# A minibinder for an anti-sigma factor antagonist

Our target was an anti-sigma factor antagonist from Oceanidesulfovibrio.

Target sequence: MSMEDIEMAFLDKLLGKKQDTVSPQSSSGVQQTTSGASAVSSDASSEGASAYTLRAKRGQDGQVLLLVVAGRLDALSSPAFETECARYLAPGVQYCIMECQGLTYLSSAGLRSLMTLSMRLRSMNAALVFSGLNENVRGIFHSAGLLKMFPVYVSVEKAVRSIRKG

Starting binder: NSEEEADKYLAMVAKFANGKMSFEELKKFVEEAKNSETAMFYFFAAYRLIKDEEDKKWFKEFMKKRLKEFLEKQEKQ

Predicted structure:
């Protein structure tokens, strides 16, 4: 049994591979931000002060997914980021390029979310690659070992070119 | 709590990747760690950083054992 076989068996079990049954996530159960949480609507900038933005584009053949992230990925924002990324993972995706030029802050929770995204993509026989890391984020990737784990490109164009040839 | 767990494993991978943890220290760390989904994600990452072929063999056998335990624990019950 190869290590790849071990990883695939783990991912298949973890993600419910055979059945796309919505995993029963009665929402981690902490939703006591009930009606009271919406009080932040007193200022639209509070609601629009989401710590990050995420934009998604798919290539015309649907095989390349571009995710453009900006802002902060920290303990507060990472769960929403994970959920939003998952919404864009559709059948047929073979590569996901995470463009990070606008990413200004990345905590360990954010790194965990990137790892989780990578594992979801691997279960789909797809790969995660990164582009546009600034010096601070690149240093974080380096310290966390991610530069050895993932392809990193200076730009989306370089990432697309490498994907098309590889 | 799973966030604290993830931070611990991320730090382990970083130390190993940067040559600040020997394989023997990695061995001890993973043997003592809980068998959780979070742990398994990071153990796969650590495996990819191992260079010595005998060390790779040991780690693969360890992961086979952890996978078996993980599957038994995740049975629908």

Every structure and binding outcome here was computed, and none has been measured.

## Binder helices 3 and 4

We began with F44M in helix 3 and K60R in helix 4, which, placed in the starting binder, shifted predicted binding unfavorably. Neither version could be positioned reliably on the target, so contacts offered no explanation. The start remained the parent.

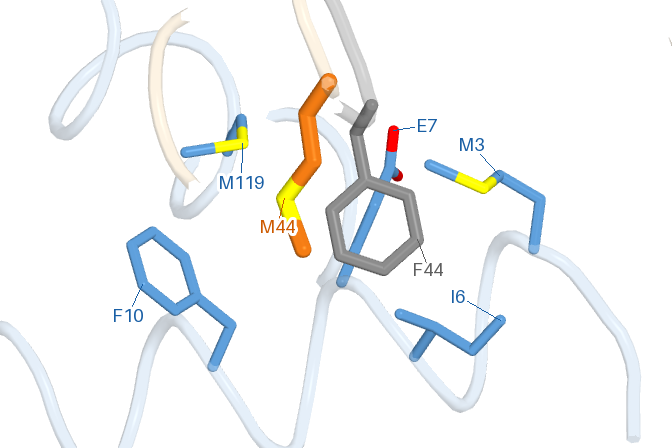
F44M near target M3, I6, E7, F10 and M119, with the old side chain gray, the new one orange and target residues blue. In every panel, a dashed line is a polar contact in that particular model; the text goes by what most predictions agree on, which may be fewer bonds.

Computed for L67Y and F70W, both in helix 4: tighter binding. Now we had a credible complex. Y67 lay against target I6, A9 and F10, and W70 against target F10 and K13. Broader rings may have covered this largely nonpolar helix face better, though we could not separate their contributions. This became the parent.

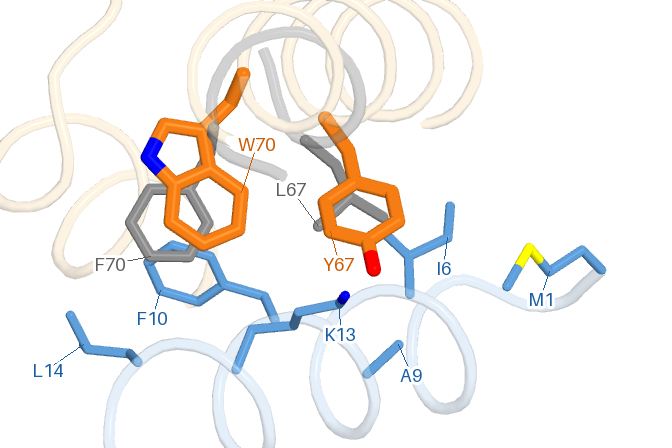
L67Y and F70W beside target I6, A9, F10 and K13.

With F41W, K60R and Y67L applied, binding was presumably much reduced. In the parent, F41 in helix 3 rested on target M115 and M119, K60 hydrogen-bonded to the target M1 backbone, and Y67 covered the target's first helix. The new design had no dependable placement, and any of the three substitutions could have been responsible.

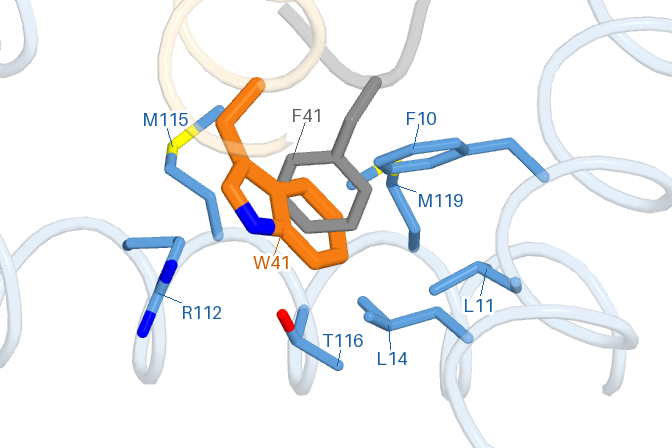
F41W among target F10, M115 and M119.

Should the binder carry F41W and L71E, the prediction ran, its affinity would fall sharply. L71, in helix 4, had leaned on target K13. You might expect glutamate to pair with that lysine, but no trustworthy complex emerged. Notice that this design shared F41W with the previous one.

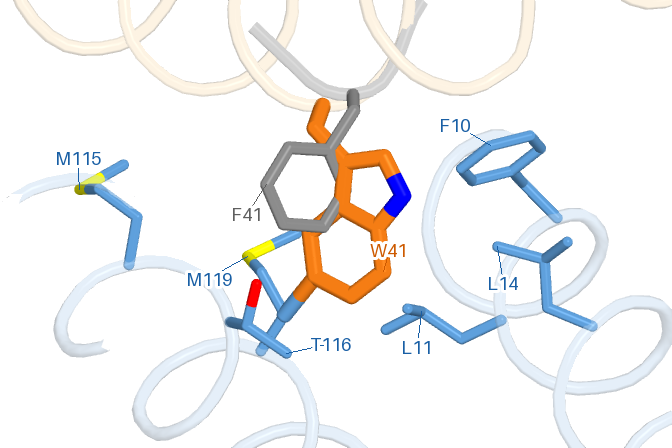
F41W near target F10, L14, M115 and M119.

R48E in helix 3 and K60R, placed in the parent, moved predicted binding unfavorably. R48 had formed a salt bridge with target E7 while sitting close to the like-charged target R122. Glutamate could have traded one repulsion for another, but the placement became uncertain, and K60R clouded the comparison.

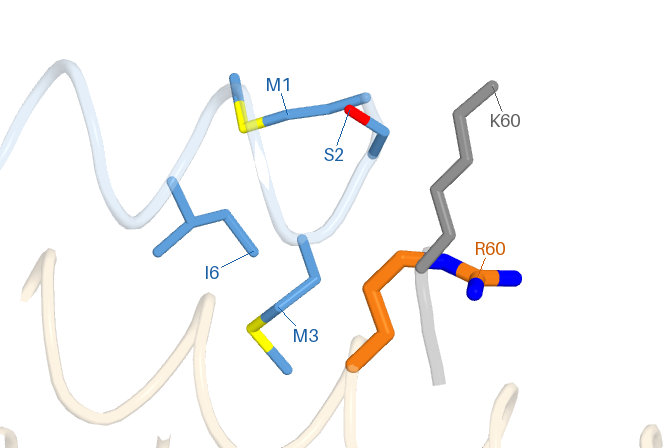
K60R beside target M1, S2, M3 and I6.

## The middle of helix 3

Computed for F44M, A45Q and Y67L: much tighter binding. M44 kept the phenylalanine's contacts with target M3, I6, E7 and F10, but let go of M119. Q45 reached target M115, which alanine had only grazed, and L67 held target I6 and F10 without A9. Meanwhile, target R112 left binder helix 1 to meet binder F41 and form a salt bridge with binder E37.

Perhaps a flexible methionine and a longer side chain at 45 let the helix settle better. Remember, though, that F44M and Y67L had each appeared in a losing design, so context seemed to matter. We carried all three forward in the new parent.

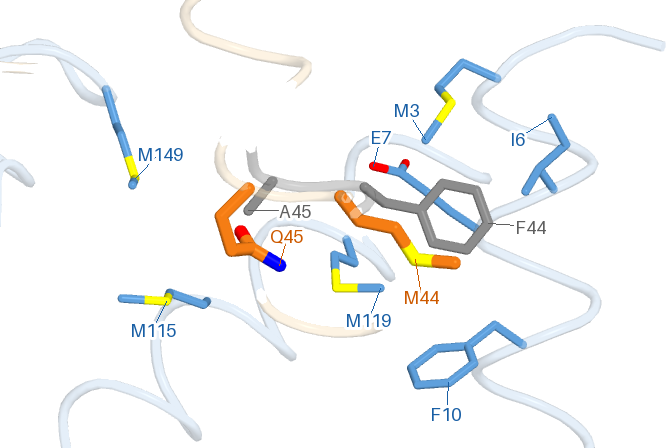
F44M and A45Q near target M3, I6, E7, F10 and M115.

With E3A in helix 1 and F41W applied, binding was presumably far weaker. E3 had made no lasting contact, and A3 only brushed target R112. F41 had nestled among target F10, R112, M115, T116 and M119, whereas W41 kept just M119 and turned toward L11 and S118. Binder D7 replaced E37 as the partner of target R112. The tryptophan was probably too bulky for the site.

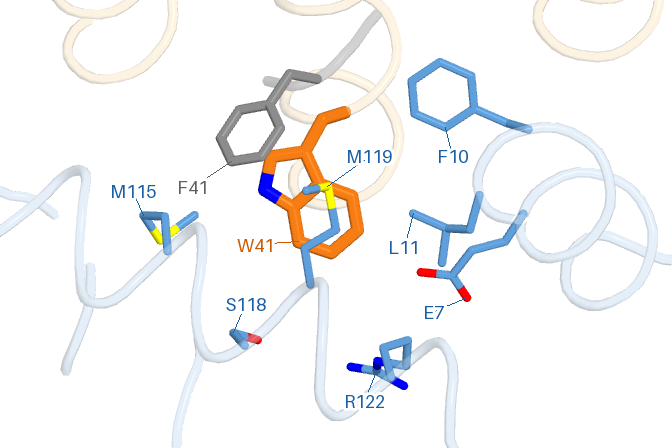
F41W amid target F10, L11, M115, S118 and M119.

Should the binder carry R48Q and K60T, its affinity was expected to rise. Neutral Q48 lay against target R122, where arginine had brought positive charges together, so relief of that repulsion was a plausible reason. T60 only skimmed the target's N-terminus, where lysine had contacted S2 and M3, and binder E37 lost its bridge to target R112. Despite those losses, this became the parent.

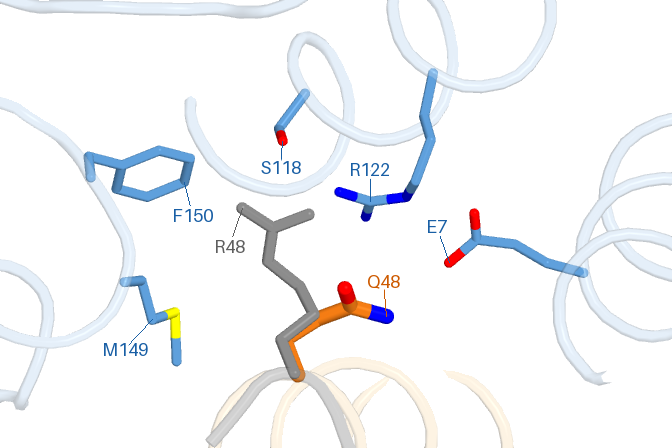
R48Q near target E7, S118 and R122.

F29I, F41W and K57E, placed in this parent, shifted predicted binding strongly for the worse, and the design had no reliable placement. Neither F29 in helix 2 nor K57 in helix 4 had steadily touched the target. That cast suspicion on F41W, although the others could have disturbed the binder's own fold.

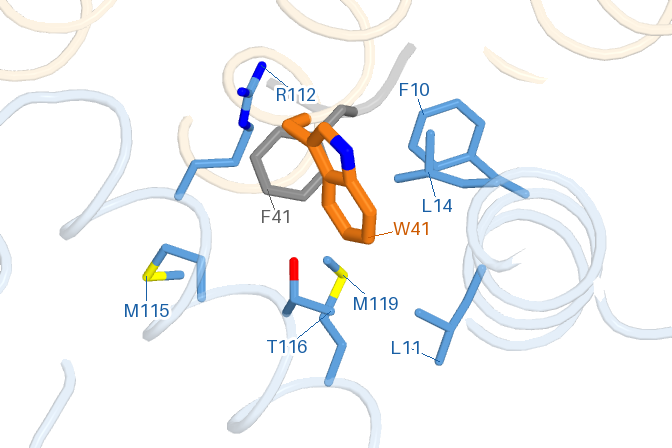
F41W surrounded by target F10, R112, M115, T116 and M119.

Computed for V13L in helix 1 with F41W: much weaker binding. L13 sat more firmly on target M149 than valine had, and W41 hydrogen-bonded to the target M115 backbone. But the tryptophan lost target F10, R112 and T116, and binder E37 also left F10. Gaining a hydrogen bond apparently did not make up for a displaced ring.

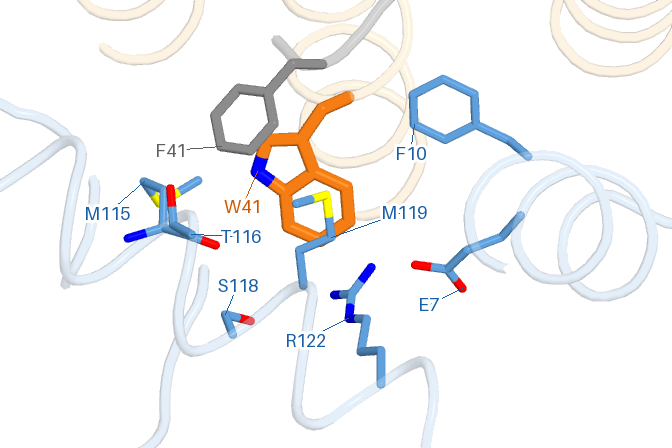
F41W beside target F10, M115, S118 and M119.

With M44F and M63A applied, binding was presumably reduced. F44 regained target M119, and A63, in helix 4, still reached target M3 and I6, as methionine had. So the contacts did not explain the drop. Alanine may have buried less nonpolar surface, or the rigid ring may have fitted less well.

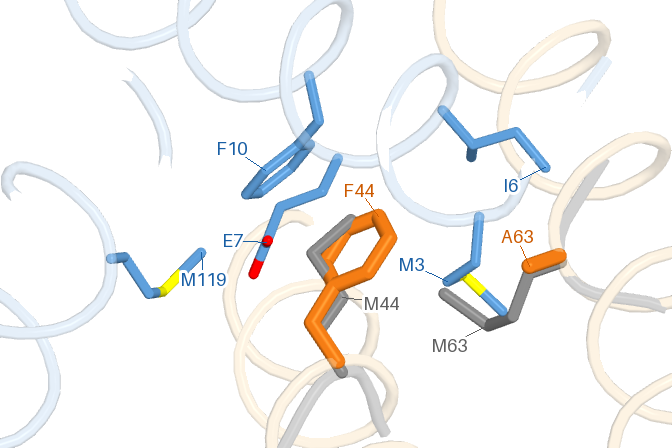
M44F and M63A near target M3, I6, E7, F10 and M119.

## Helix 1 and the edges of the interface

Should the binder carry E37Y and K64V, its affinity was predicted to fall steeply. E37, in helix 3, had lain along target F10 and L14 and formed a salt bridge with K17, which tyrosine could not do. K64, in helix 4, had stretched across target M1 and I6, perhaps beyond valine's reach. With no convincing complex, we could not tell which mattered.

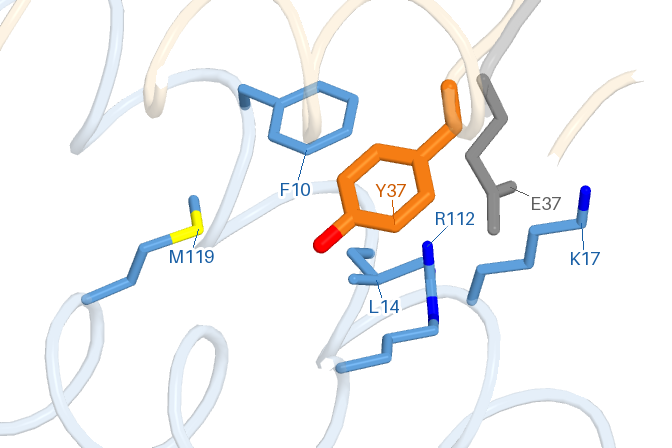
E37Y, laid onto the parent's pose, near target F10, L14 and K17.

V13A, A17L and M40L, placed in the parent, shifted modelled binding very unfavorably and left the placement unresolved. In helix 1, V13 had grazed target A144 and M149, while A17 sat against target G145 and K148. In helix 3, M40 had touched target F10. An alanine facing a glycine suggests a close approach, so leucine at 17 may have lacked room.

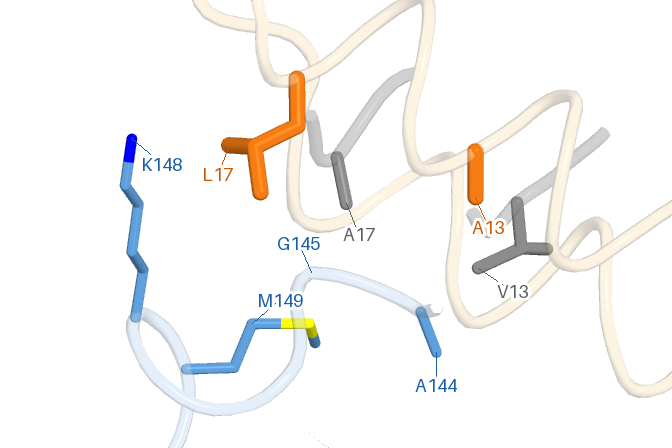
A17L and V13A facing target A144, G145, K148 and M149.

Computed for E37V, L67K and Q74E: far weaker binding, again without a reliable complex. Valine could not keep the bridge to target K17, and lysine put a charge where L67 had covered target I6 and F10. Either could have been costly. Q74, near the end of helix 4, had rested on target K13, and an acid there brought no evident rescue.

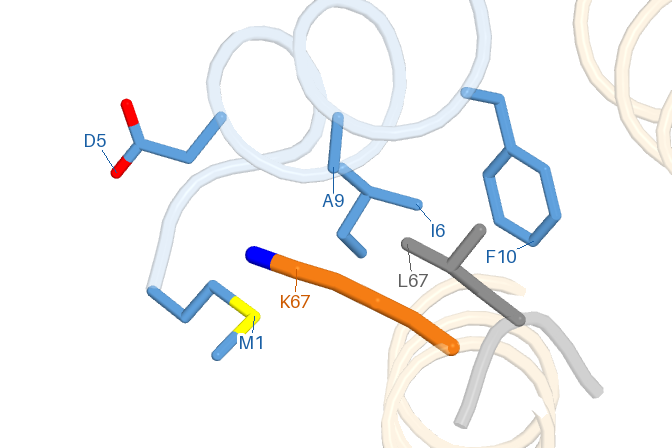
L67K beside target I6, A9 and F10.

With D7N, K64R and Q74L applied, binding was presumably about maintained. N7 in helix 1 just brushed target S108, as aspartate had. R64 kept target M1 but lost I6, and L74 loosened the contact with target K13. These peripheral positions seemed tolerant, and we kept the parent.

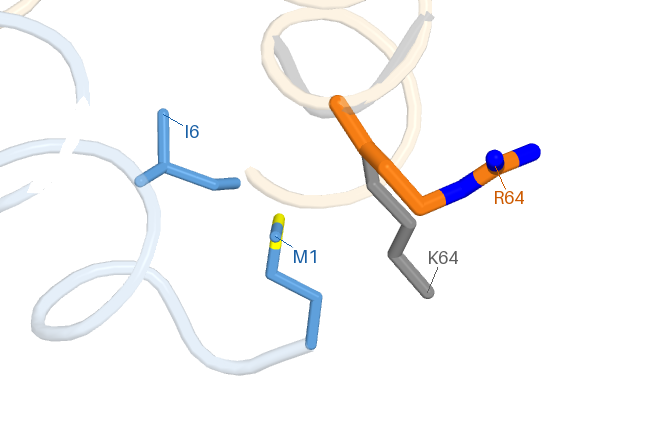
K64R near target M1 and I6.

## The whole interface

The best design was the one that added R48Q and K60T to F44M, A45Q and F70W, with leucine restored at 67. It had a confidently modelled interface and was predicted to bind far better than the start.

Best binder: NSEEEADKYLAMVAKFANGKMSFEELKKFVEEAKNSETAMFYFMQAYQLIKDEEDKKWFTEFMKKRLKEWLEKQEKQ

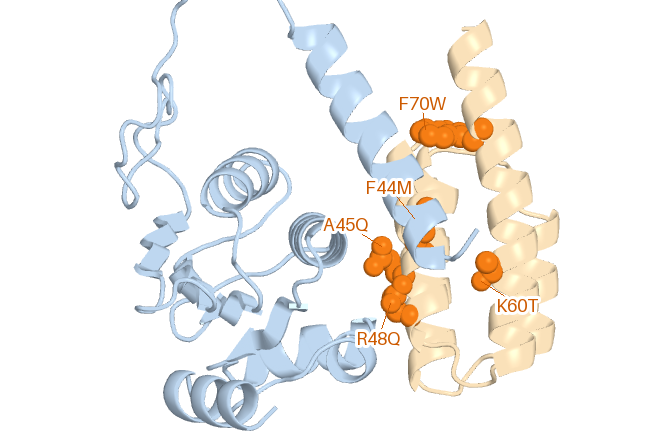
The whole complex, with the target pale blue, the binder pale orange and side chains that differ from the start as orange spheres.

So what did this target want? The predictions favored nonpolar cover for its M3, I6 and F10, supplied by binder M40, M44, M63, L67 and W70, with Y67 also workable. They favored phenylalanine at binder 41, between target F10, M115 and M119. Around that core, they favored glutamine at 45 against target M115, neutral glutamine at 48 beside target R122, glutamate at 37 for target K17, and a small residue at 17 opposite target G145.

Above all, the predictions argued against tryptophan at 41, since every design carrying it fared far worse. More tentatively, they disfavored charges at 48 and 67, arginine at 60, and replacing E37. Because substitutions always came in groups, each of these preferences remained an inference.